Side-chain substitutions in a minibinder designed against ResA

The target was the thiol-disulfide oxidoreductase ResA from Actinomycetes, with the sequence: MNRLVALLMAVVVLAGCSTGRDAVAQGGSFEFVAPGGKTDIFYDPPAERGTPGPVSGPDLMDTTKTLSLKDFDGRIVVLNVWGQWCGPCRTEITQLEQVYQATRDRGVAFLGIDVRDNNIDAARDFVIDRGVTFPSIYDPAMRTLIAFGGRYPTTVIPSTVVLDRQHRVAAVFLRELLASDLQPVVERLAAEK

The starting design was a 63-residue minibinder: QYDLDEYFNLFIKYTKGKKVENPYEAAKKFVEEKLDPDELEMEGQELENFIKFLAFGYKELQQ

Computed backbone of the complex, before any changes:
Amino acid sequence: MNRLVALLMAVVVLAGCSTGRDAVAQGGSFEFVAPGGKTDIFYDPPAERGTPGPVSGPDLMDTTKTLSLKDFDGRIVVLNVWGQWCGPCRTEITQLEQVYQATRDRGVAFLGIDVRDNNIDAARDFVIDRGVTFPSIYDPAMRTLIAFGGRYPTTVIPSTVVLDRQHRVAAVFLRELLASDLQPVVERLAAEK
Amino acid sequence: QYDLDEYFNLFIKYTKGKKVENPYEAAKKFVEEKLDPDELEMEGQELENFIKFLAFGYKELQQ
């Protein structure tokens, strides 16, 4: 009687050592890897996507307030790295506003990241003058870019990171975008669960 | 206050004349020895990602 109970206890213990821990590797932290000259990078299927580090910082328009990715839980987020000194950014940001207006009712948010602007009033004027209605983080030191792991390029501006509804990185664009480049991507992600 | 590229340049300067067998450990040591935590104001995952940013950039330069 005691020998059979001991054998059953040993078998139960051994069976308890097998866990689903192996699945933890999927959908881990996002680590940017230089794409060998590609400017348009897609992370598919969704299980191949990684989660960025924290993205937060002062609101450009009111630096007493903090903007965070957590403010957008459950929404697709288009993260756009821009600066008022950046010529291509001036054209791009109006295209991004067009996509924002077309998609905002389908669970899509836009969050700008204003980088390398030492004069905050010039950056504020930029968004006002271009009719931009989505918020931006004021990030002159480019601090938020470490959220993407690896060495996310600090010299490629503009750039855009698109997050799915679970805030995993679904796409990276290391170039200026037209609305026709971005809107189909955002709409495809909006159809995902 | 330094931007990310200025921190990286300081790290590369710190590595001159040193044997760097593990870029992550060298970057961690650089952060601990050369940067003021009160000025850097990074902790937890943000600090870990910053150390990785330095280390990965170092590895890219060695290639």
């Amino acid at each position: 009687m005691n020998r059979l109970v001991a054998l059953l206890m040993a078998v139960v213990v051994l069976a308890g050592c097998s866990t689903g821990r192996d699945a933890v590797a999927q959908g881990g932290s996002f680590e940017f890897v230089a794409p060998g000259g590609k400017t348009d990078i897609f992370y598919d299927p969704p299980a191949e996507r990684g989660t960025p580090g924290p993205v937060s910082g002062p609101d450009l328009m009111d630096t007493t307030k903090t903007l965070s990715l957590k403010d957008f839980d459950g929404r697709i987020v288009v993260l756009n790295v821009w600066g008022q000194w950046c010529g291509p950014c001036r054209t791009e940001i109006t295209q991004l506003e067009q996509v924002y207006q077309a998609t905002r009712d389908r669970g899509v948010a836009f969050l700008g990241i204003d980088v390398r602007d030492n004069n905050i009033d010039a950056a504020r004027d930029f968004v006002i003058d271009r009719g931009v209605t989505f918020p931006s983080i004021y990030d002159p030191a480019m601090r938020t870019l470490i959220a993407f792991g690896g060495r996310y390029p600090t010299t490629v501006i503009p750039s855009t990171v698109v997050l799915d509804r679970q805030h995993r990185v679904a796409a990276v664009f290391l170039r200026e975008l037209l609305a026709s480049d971005l809107q189909p991507v955002v709409e495809r992600l909006a159809a995902e669960k | 206050q330094y931007d990310l590229d200025e921190y990286f340049n300081l790290f590369i300067k710190y590595t001159k004349g040193k044997k760097v067998e593990n870029p992550y450990e060298a970057a961690k040591k650089f952060v601990e020895e050369k940067l003021d935590p009160d000025e850097l104001e990074m902790e937890g995952q943000e600090l870990e990602n910053f150390i990785k940013f330095l280390a990965f950039g170092y590895k890219e330069l060695q290639q």

All structures and effects on binding described here came from computation rather than experiment.

The first trial applied p.Asp5Glu/p.Glu41Asp/p.Glu46Leu/p.Asn49Asp to the binder. Asp5 had formed salt bridges with target Arg116 and Arg151 and a hydrogen bond to Thr154, while Glu41 and Glu46 had engaged target Arg143, and Asn49 target Ile146. Predicted affinity rose, and the variant became the baseline. The binder adopted a different pose, in which Glu5 paired with target Arg116 and met Phe30, and Leu46 lay against target Ile146. The gain could not be assigned to one substitution.

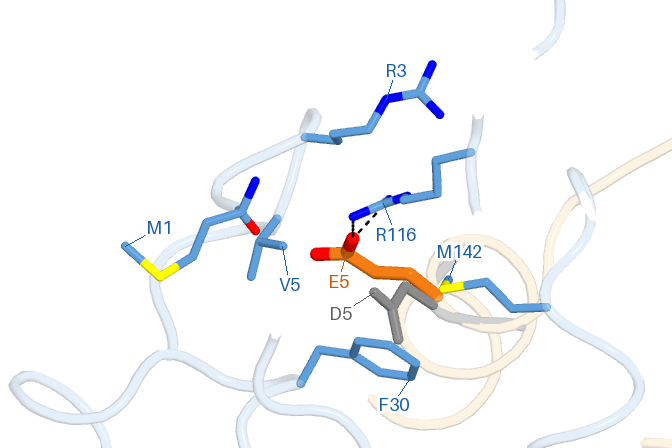
Binder p.Asp5Glu, with the old binder overlaid on the new pose, showing the old side chain in gray, the new in orange, and target residues including Phe30 and Arg116 in blue. In every panel, a dashed line is a polar contact in that particular model; the discussion ignores those that don't recur across predictions.

The second trial introduced p.Glu5Ile/p.Leu46Glu/p.Gly57His, revisiting those two residues and replacing a glycine that had grazed target Phe32. Predicted affinity rose again, and all three were kept. In a shifted pose, Ile5 rested on target Phe30, Arg116 and Met142, and Glu46 regained its salt bridge to target Arg143. His57 reached target Pro153 and Thr155 and hydrogen-bonded to the Thr154 backbone, plausibly filling space that glycine had left empty.

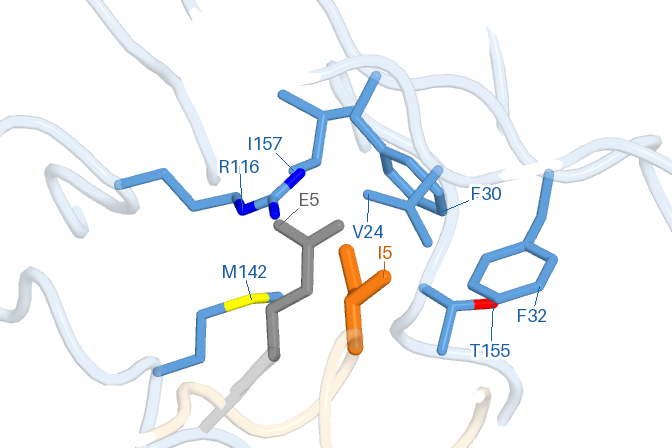
Binder p.Glu5Ile beside target Phe30, Arg116 and Met142.

In p.Leu4Ile/p.Glu46Gln/p.Phe56Tyr, the salt-bridging Glu46 was changed together with Leu4, which had touched target Met142, Leu145 and Ile146, and Phe56, which had covered the target loop from Gly150 to Pro153. Predicted affinity fell sharply. Ile4 no longer reached target Leu145, Gln46 lacked the salt bridge, and Tyr56 retained only target Gly150. Although each change was chemically modest, together they appeared to loosen separate parts of the interface.

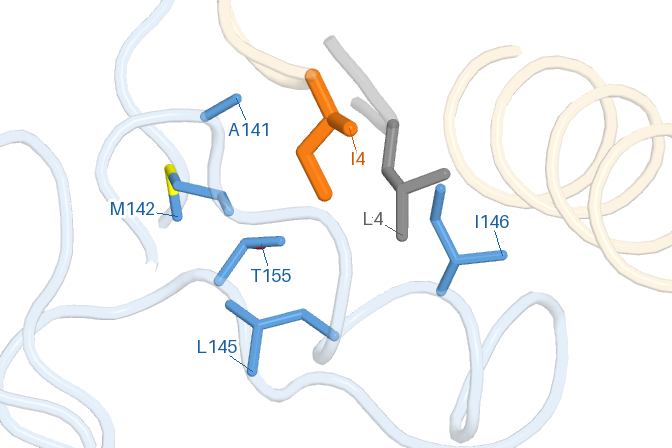
Binder p.Leu4Ile among target Ala141, Met142, Leu145 and Ile146.

The fourth trial tested p.Lys13Arg/p.Asp41Gly/p.Glu60Leu. Lys13 had made no stable contact, Asp41 had hydrogen-bonded through its backbone to target Arg143, and Glu60 had leaned on target Pro35. A rise in predicted affinity made this the new baseline. Arg13 remained free of the target, and Gly41 preserved the backbone bond, which required no side chain. Leu60 touched both Pro35 and Pro153 of the target, whose nonpolar rings probably suited leucine better than glutamate.

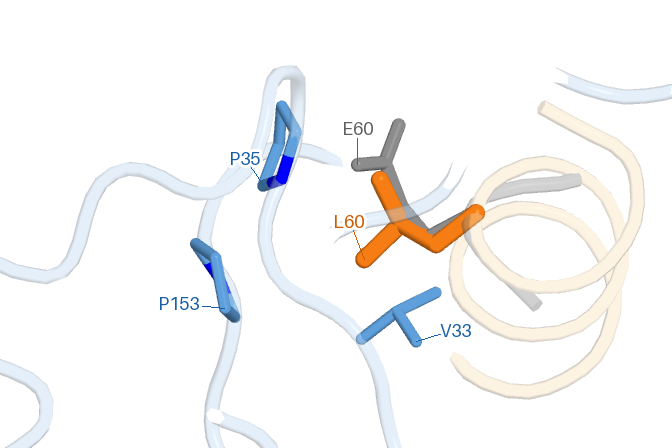
Binder p.Glu60Leu near target Pro35 and Pro153, with the old binder overlaid on the new pose.

Next came p.Leu40Arg/p.Phe53Gln/p.Phe56Ile. Leu40 had only brushed target Arg143, whereas Phe53 had sat against target Gly149 and Thr155, and Phe56 against the intervening loop. Predicted affinity fell far below the baseline. Gln53 found a hydrogen bond to target Thr154, but Ile56 scarcely reached the loop, suggesting that a new polar contact could not repay the loss of broad aromatic surfaces.

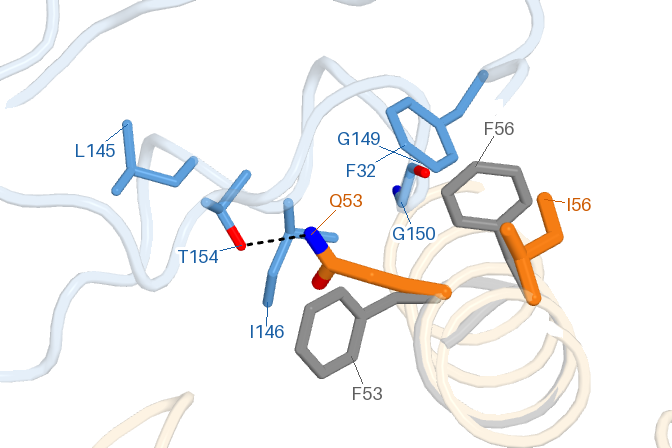
Binder p.Phe53Gln/p.Phe56Ile near target Gly149, Gly150 and Thr154, with the old binder overlaid on the new pose.

The sixth trial combined p.Glu6Arg/p.Asn9Trp/p.Lys52Pro/p.His57Met. Glu6 and Lys52 had been peripheral, Asn9 had touched target Phe30, and His57 had bonded to the backbone of target Thr154. There was a large fall in predicted affinity, and the binder could not be placed reliably. Proline may have disrupted the third helix, and a methionine side chain could not be expected to reproduce the histidine's hydrogen bond.

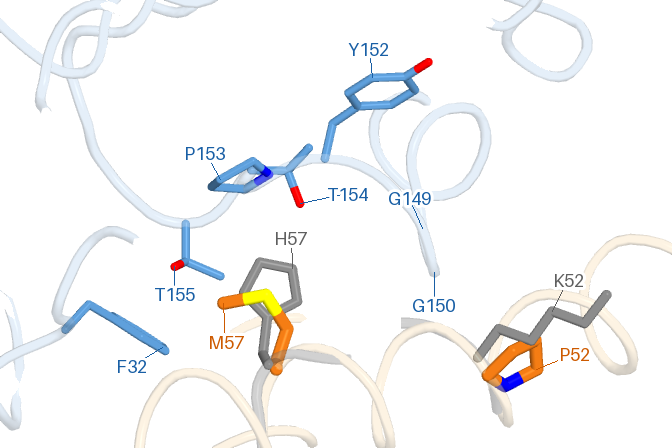
Binder p.Lys52Pro/p.His57Met, overlaid on the earlier pose, near target Gly150, Pro153 and Thr154.

With p.Phe8Thr/p.Phe56Arg/p.Leu60Glu, three nonpolar residues became polar. Phe8 had contacted target Phe30 and Phe32, Phe56 the target's Gly150 loop, and Leu60 target Pro35 and Pro153. Predicted affinity fell steeply. Thr8 had no lasting contact, Arg56 paired with target Glu31 while releasing most of the loop, and Glu60 moved to target Arg151. The new charge pair apparently did not make up for the lost hydrophobic packing.

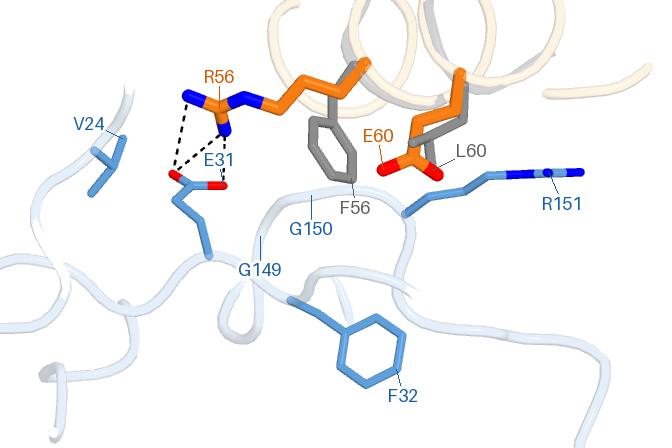
Binder p.Phe56Arg/p.Leu60Glu near target Glu31, Gly150 and Arg151, with the old binder overlaid on the new pose.

The eighth trial was p.Leu4Ser/p.Phe53Met/p.Gln63Asn. Leu4 had occupied the target patch of Met142, Leu145 and Ile146, Phe53 had met target Gly149 and Thr155, and Gln63 had made only glancing contacts. Predicted affinity fell. Ser4 hydrogen-bonded to the backbone of target Met142 but gave up Leu145 and Ile146, which binder Met53 now touched. Binder Asp3 also lost packing, so a looser fit at the start of the first helix was a possible cause.

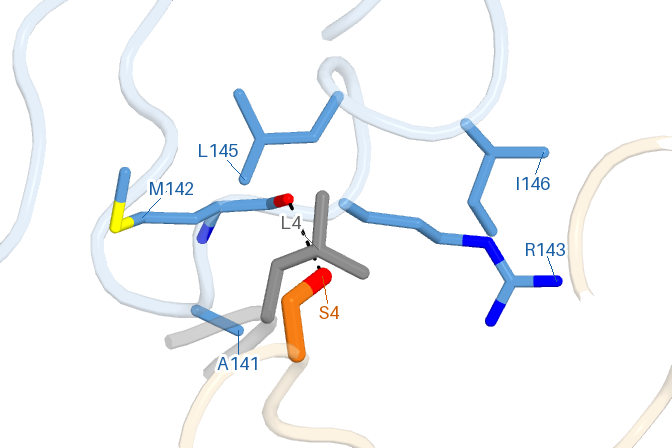
Binder p.Leu4Ser beside target Met142, Leu145 and Ile146.

Of the residues replaced in p.Leu40Gly/p.Met42Glu/p.Lys52Tyr/p.Gln63Met, only Met42 had made substantial contact, with target Arg143 and Ile146. The result was a marked fall in predicted affinity. No dependable model of the complex emerged, so contacts could not explain it, although a charge beside target Ile146 may have been unfavorable.

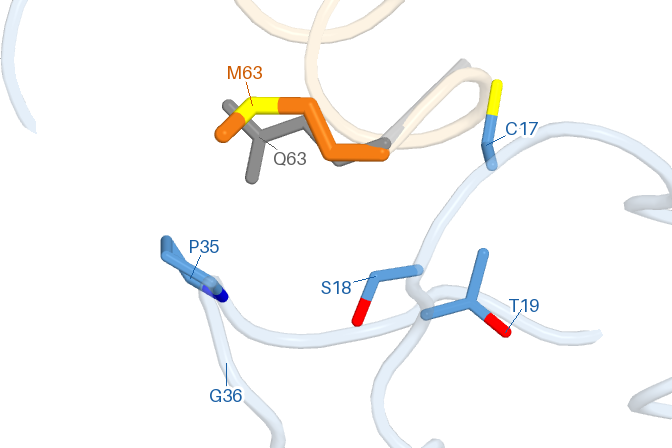
Binder p.Gln63Met, overlaid on the earlier pose, near target Cys17, Pro35 and Gly36.

The tenth trial, p.Asn9Met/p.Glu46Asp/p.Phe56His, altered residues that had touched target Phe30, Arg143 and the Gly150 loop, respectively. Predicted affinity fell by a wide margin. Met9 found no consistent partner, Asp46 made no salt bridge, and His56 kept only target Gly150. The shorter acid and the smaller, more polar ring seemed unable to span the same surfaces.

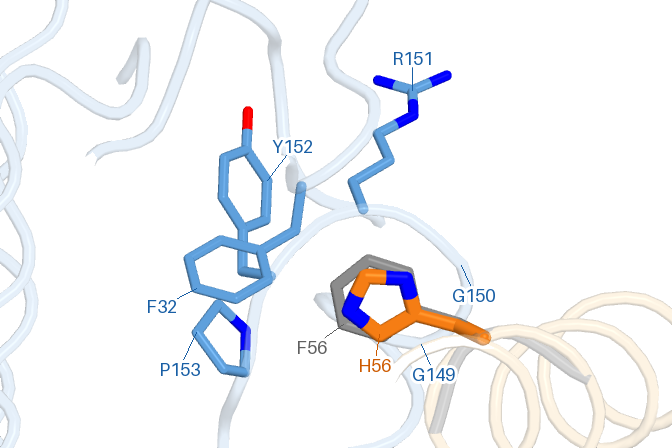
Binder p.Phe56His beside target Gly149 to Pro153, with the old binder overlaid on the new pose.

The following trial made p.Leu40Val/p.Phe56Pro/p.Leu61Gly, at the edge of target Arg143, over the target's Gly150 loop and against target Phe32, respectively. Predicted affinity fell heavily, and the binding orientation was left uncertain. Besides removing the aromatic ring, the changes put proline and glycine into the third helix and probably destabilized it.

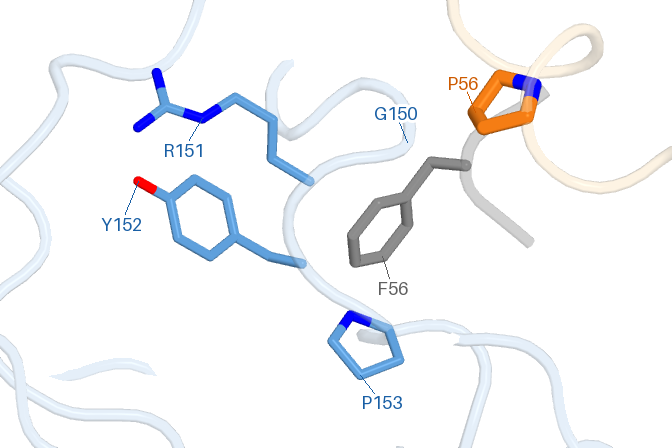
Binder p.Phe56Pro with target Gly150, Arg151, Tyr152 and Pro153.

In the twelfth trial, p.Asp3Trp/p.Leu40Gln/p.Glu46Leu replaced the peripheral Leu40 and two acids, Asp3 and Glu46, which had paired with target Arg116 and Arg143. Predicted affinity fell substantially. Trp3 spread over target Arg116, Asn118, Pro140 and Ala141, and Leu46 touched target Ile146, but both salt bridges and the contacts of binder Met42 disappeared. The charge pairs may have been worth more than the added surface, though Leu46 had been part of a favorable combination in the first trial.

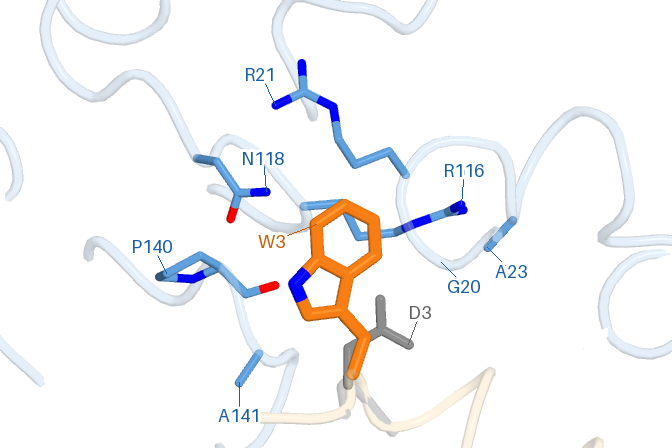
Binder p.Asp3Trp near target Arg116, Asn118 and Pro140, with the old binder overlaid on the new pose.

The substitutions p.Ile5Met/p.Phe8Tyr/p.Phe50Trp followed. Ile5 had contacted target Arg116, Met142 and Thr155, Phe8 target Phe30 and Phe32, and Phe50 target Ile146. A large fall in predicted affinity resulted. In the shifted pose, Met5 met the two target phenylalanines, Tyr8 merely grazed target Glu31, and Trp50 stayed on target Ile146. The longer or bulkier side chains may not have fitted the previous arrangement.

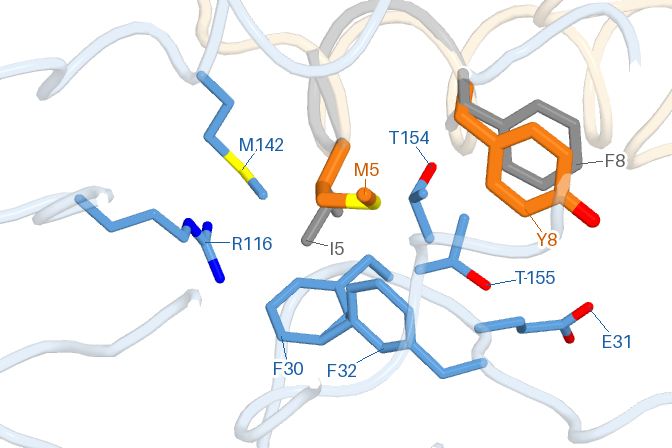
Binder p.Ile5Met/p.Phe8Tyr near target Phe30, Glu31, Phe32 and Met142.

The fourteenth trial examined p.Glu6Leu/p.Lys52Arg/p.Leu61Gly. Glu6 and Lys52 had lain at the rim of the interface, and Leu61 against target Phe32. Predicted affinity fell sharply. Neither Leu6 nor Gly61 held a contact, and Arg52 remained marginal, while binder Ile5 left target Thr155 and binder Glu46 left target Ile146. These modest changes did not clearly explain so large an effect, but glycine may have frayed the helix end.

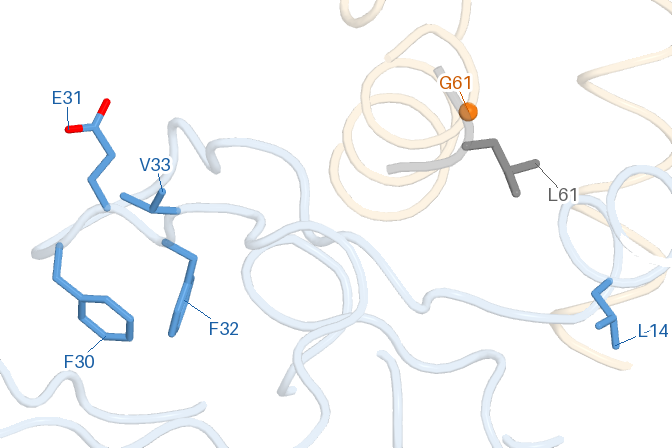
Binder p.Leu61Gly near target Phe30, Phe32 and Val33.

In p.Ile5Thr/p.Asp49Leu/p.Phe56Ile, the residues replaced had lain against target Arg116, Met142 and Thr155, skimmed target Ile146 and Gly149, and covered the target's Gly150 loop, respectively. Predicted affinity again fell greatly, with no trustworthy pose to inspect. Reduced hydrophobic surface at binder positions 5 and 56 was one plausible explanation.

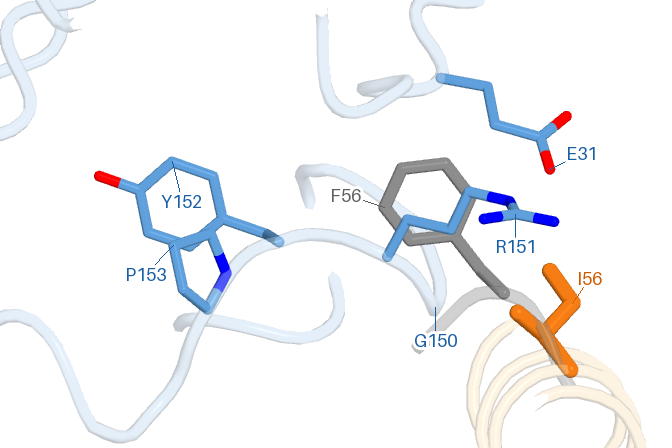
Binder p.Phe56Ile with target Glu31 and Gly150 to Pro153.

The sixteenth trial introduced p.Phe8Thr/p.Glu46Arg/p.Phe56Arg, where the baseline had engaged the target's Phe30 and Phe32, its Arg143 and its Gly150 loop. The fall in predicted affinity was large. As before, Thr8 lost contact and Arg56 turned to target Glu31. Arg46 hardly met target Arg143, consistent with like charges replacing an attractive pair.

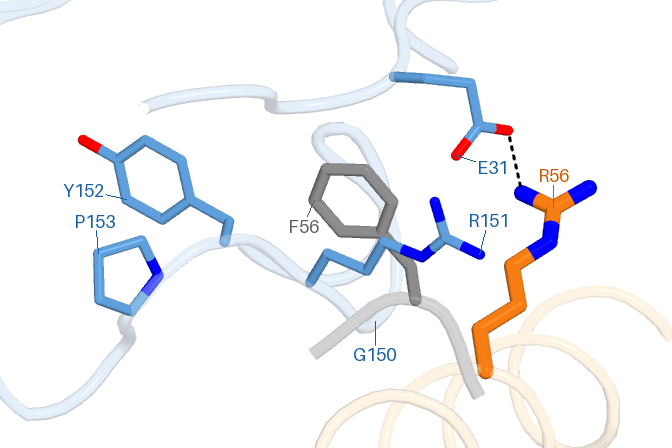
Binder p.Phe56Arg with target Glu31, Gly150 and Arg151.

The seventeenth trial tested p.Phe8Leu/p.Asn9Glu/p.Leu61Ala. Phe8 and Asn9 had both touched target Phe30, and Phe8 and Leu61 target Phe32. Predicted affinity rose, and the substitutions were retained. Leu8 and Glu9 stayed on target Phe30, and Glu9 added a hydrogen bond to the backbone of target Ser29, a possible source of the gain. Ala61 had no persistent contact, so packing against target Phe32 appeared dispensable. Unlike glycine, alanine probably preserved the helix.

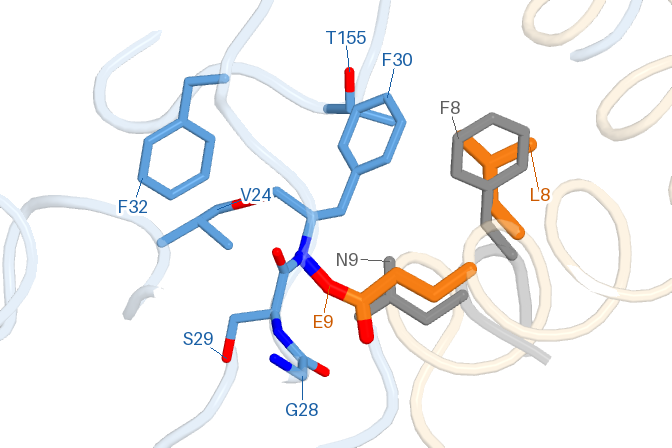
Binder p.Phe8Leu/p.Asn9Glu near target Ser29, Phe30 and Phe32.

This variant was the best overall, with a confidently modelled interface and a predicted affinity far above that of the starting design. Its sequence was: QYDLIEYLELFIRYTKGKKVENPYEAAKKFVEEKLDPDELGMEGQELEDFIKFLAFHYKLAQQ

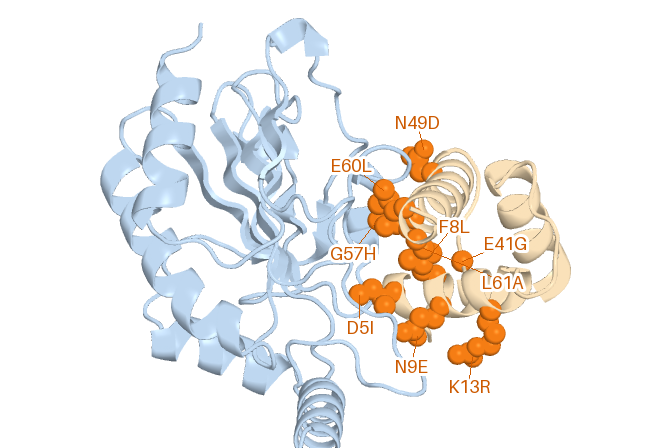
The whole final complex, with the target in pale blue, the binder in pale orange, and side chains that differ from the start as orange spheres.

Because substitutions were always made in groups, the preferences of single positions remained inferences. At the binder's amino end, the predictions favored an acid at position 3 for target Arg116, leucine at 4 for target Met142, Leu145 and Ile146, with a backbone bond to Ala141, and isoleucine at 5 for target Met142 and Thr155. Binder Leu8 and Ile12 supplied aliphatic surface for target Phe30, and Glu9 a hydrogen-bond acceptor for target Ser29. Target Arg143 and Ile146 were best served by the binder's backbone at 41, nonpolar Met42 and Phe50, and a glutamate at 46. Along the target stretch from Gly150 to Thr155, the favored binder residues were aromatic Phe53 and Phe56, hydrogen-bonding His57, and Leu60, which also reached target Pro35.

The predictions disfavored every combination that replaced binder Phe56, even with another aromatic residue. They also went against combinations that put proline into the third helix or glycine near its end, placed polar side chains at binder positions 4, 8 or 42, or gave up both salt bridges to target Arg116 and Arg143.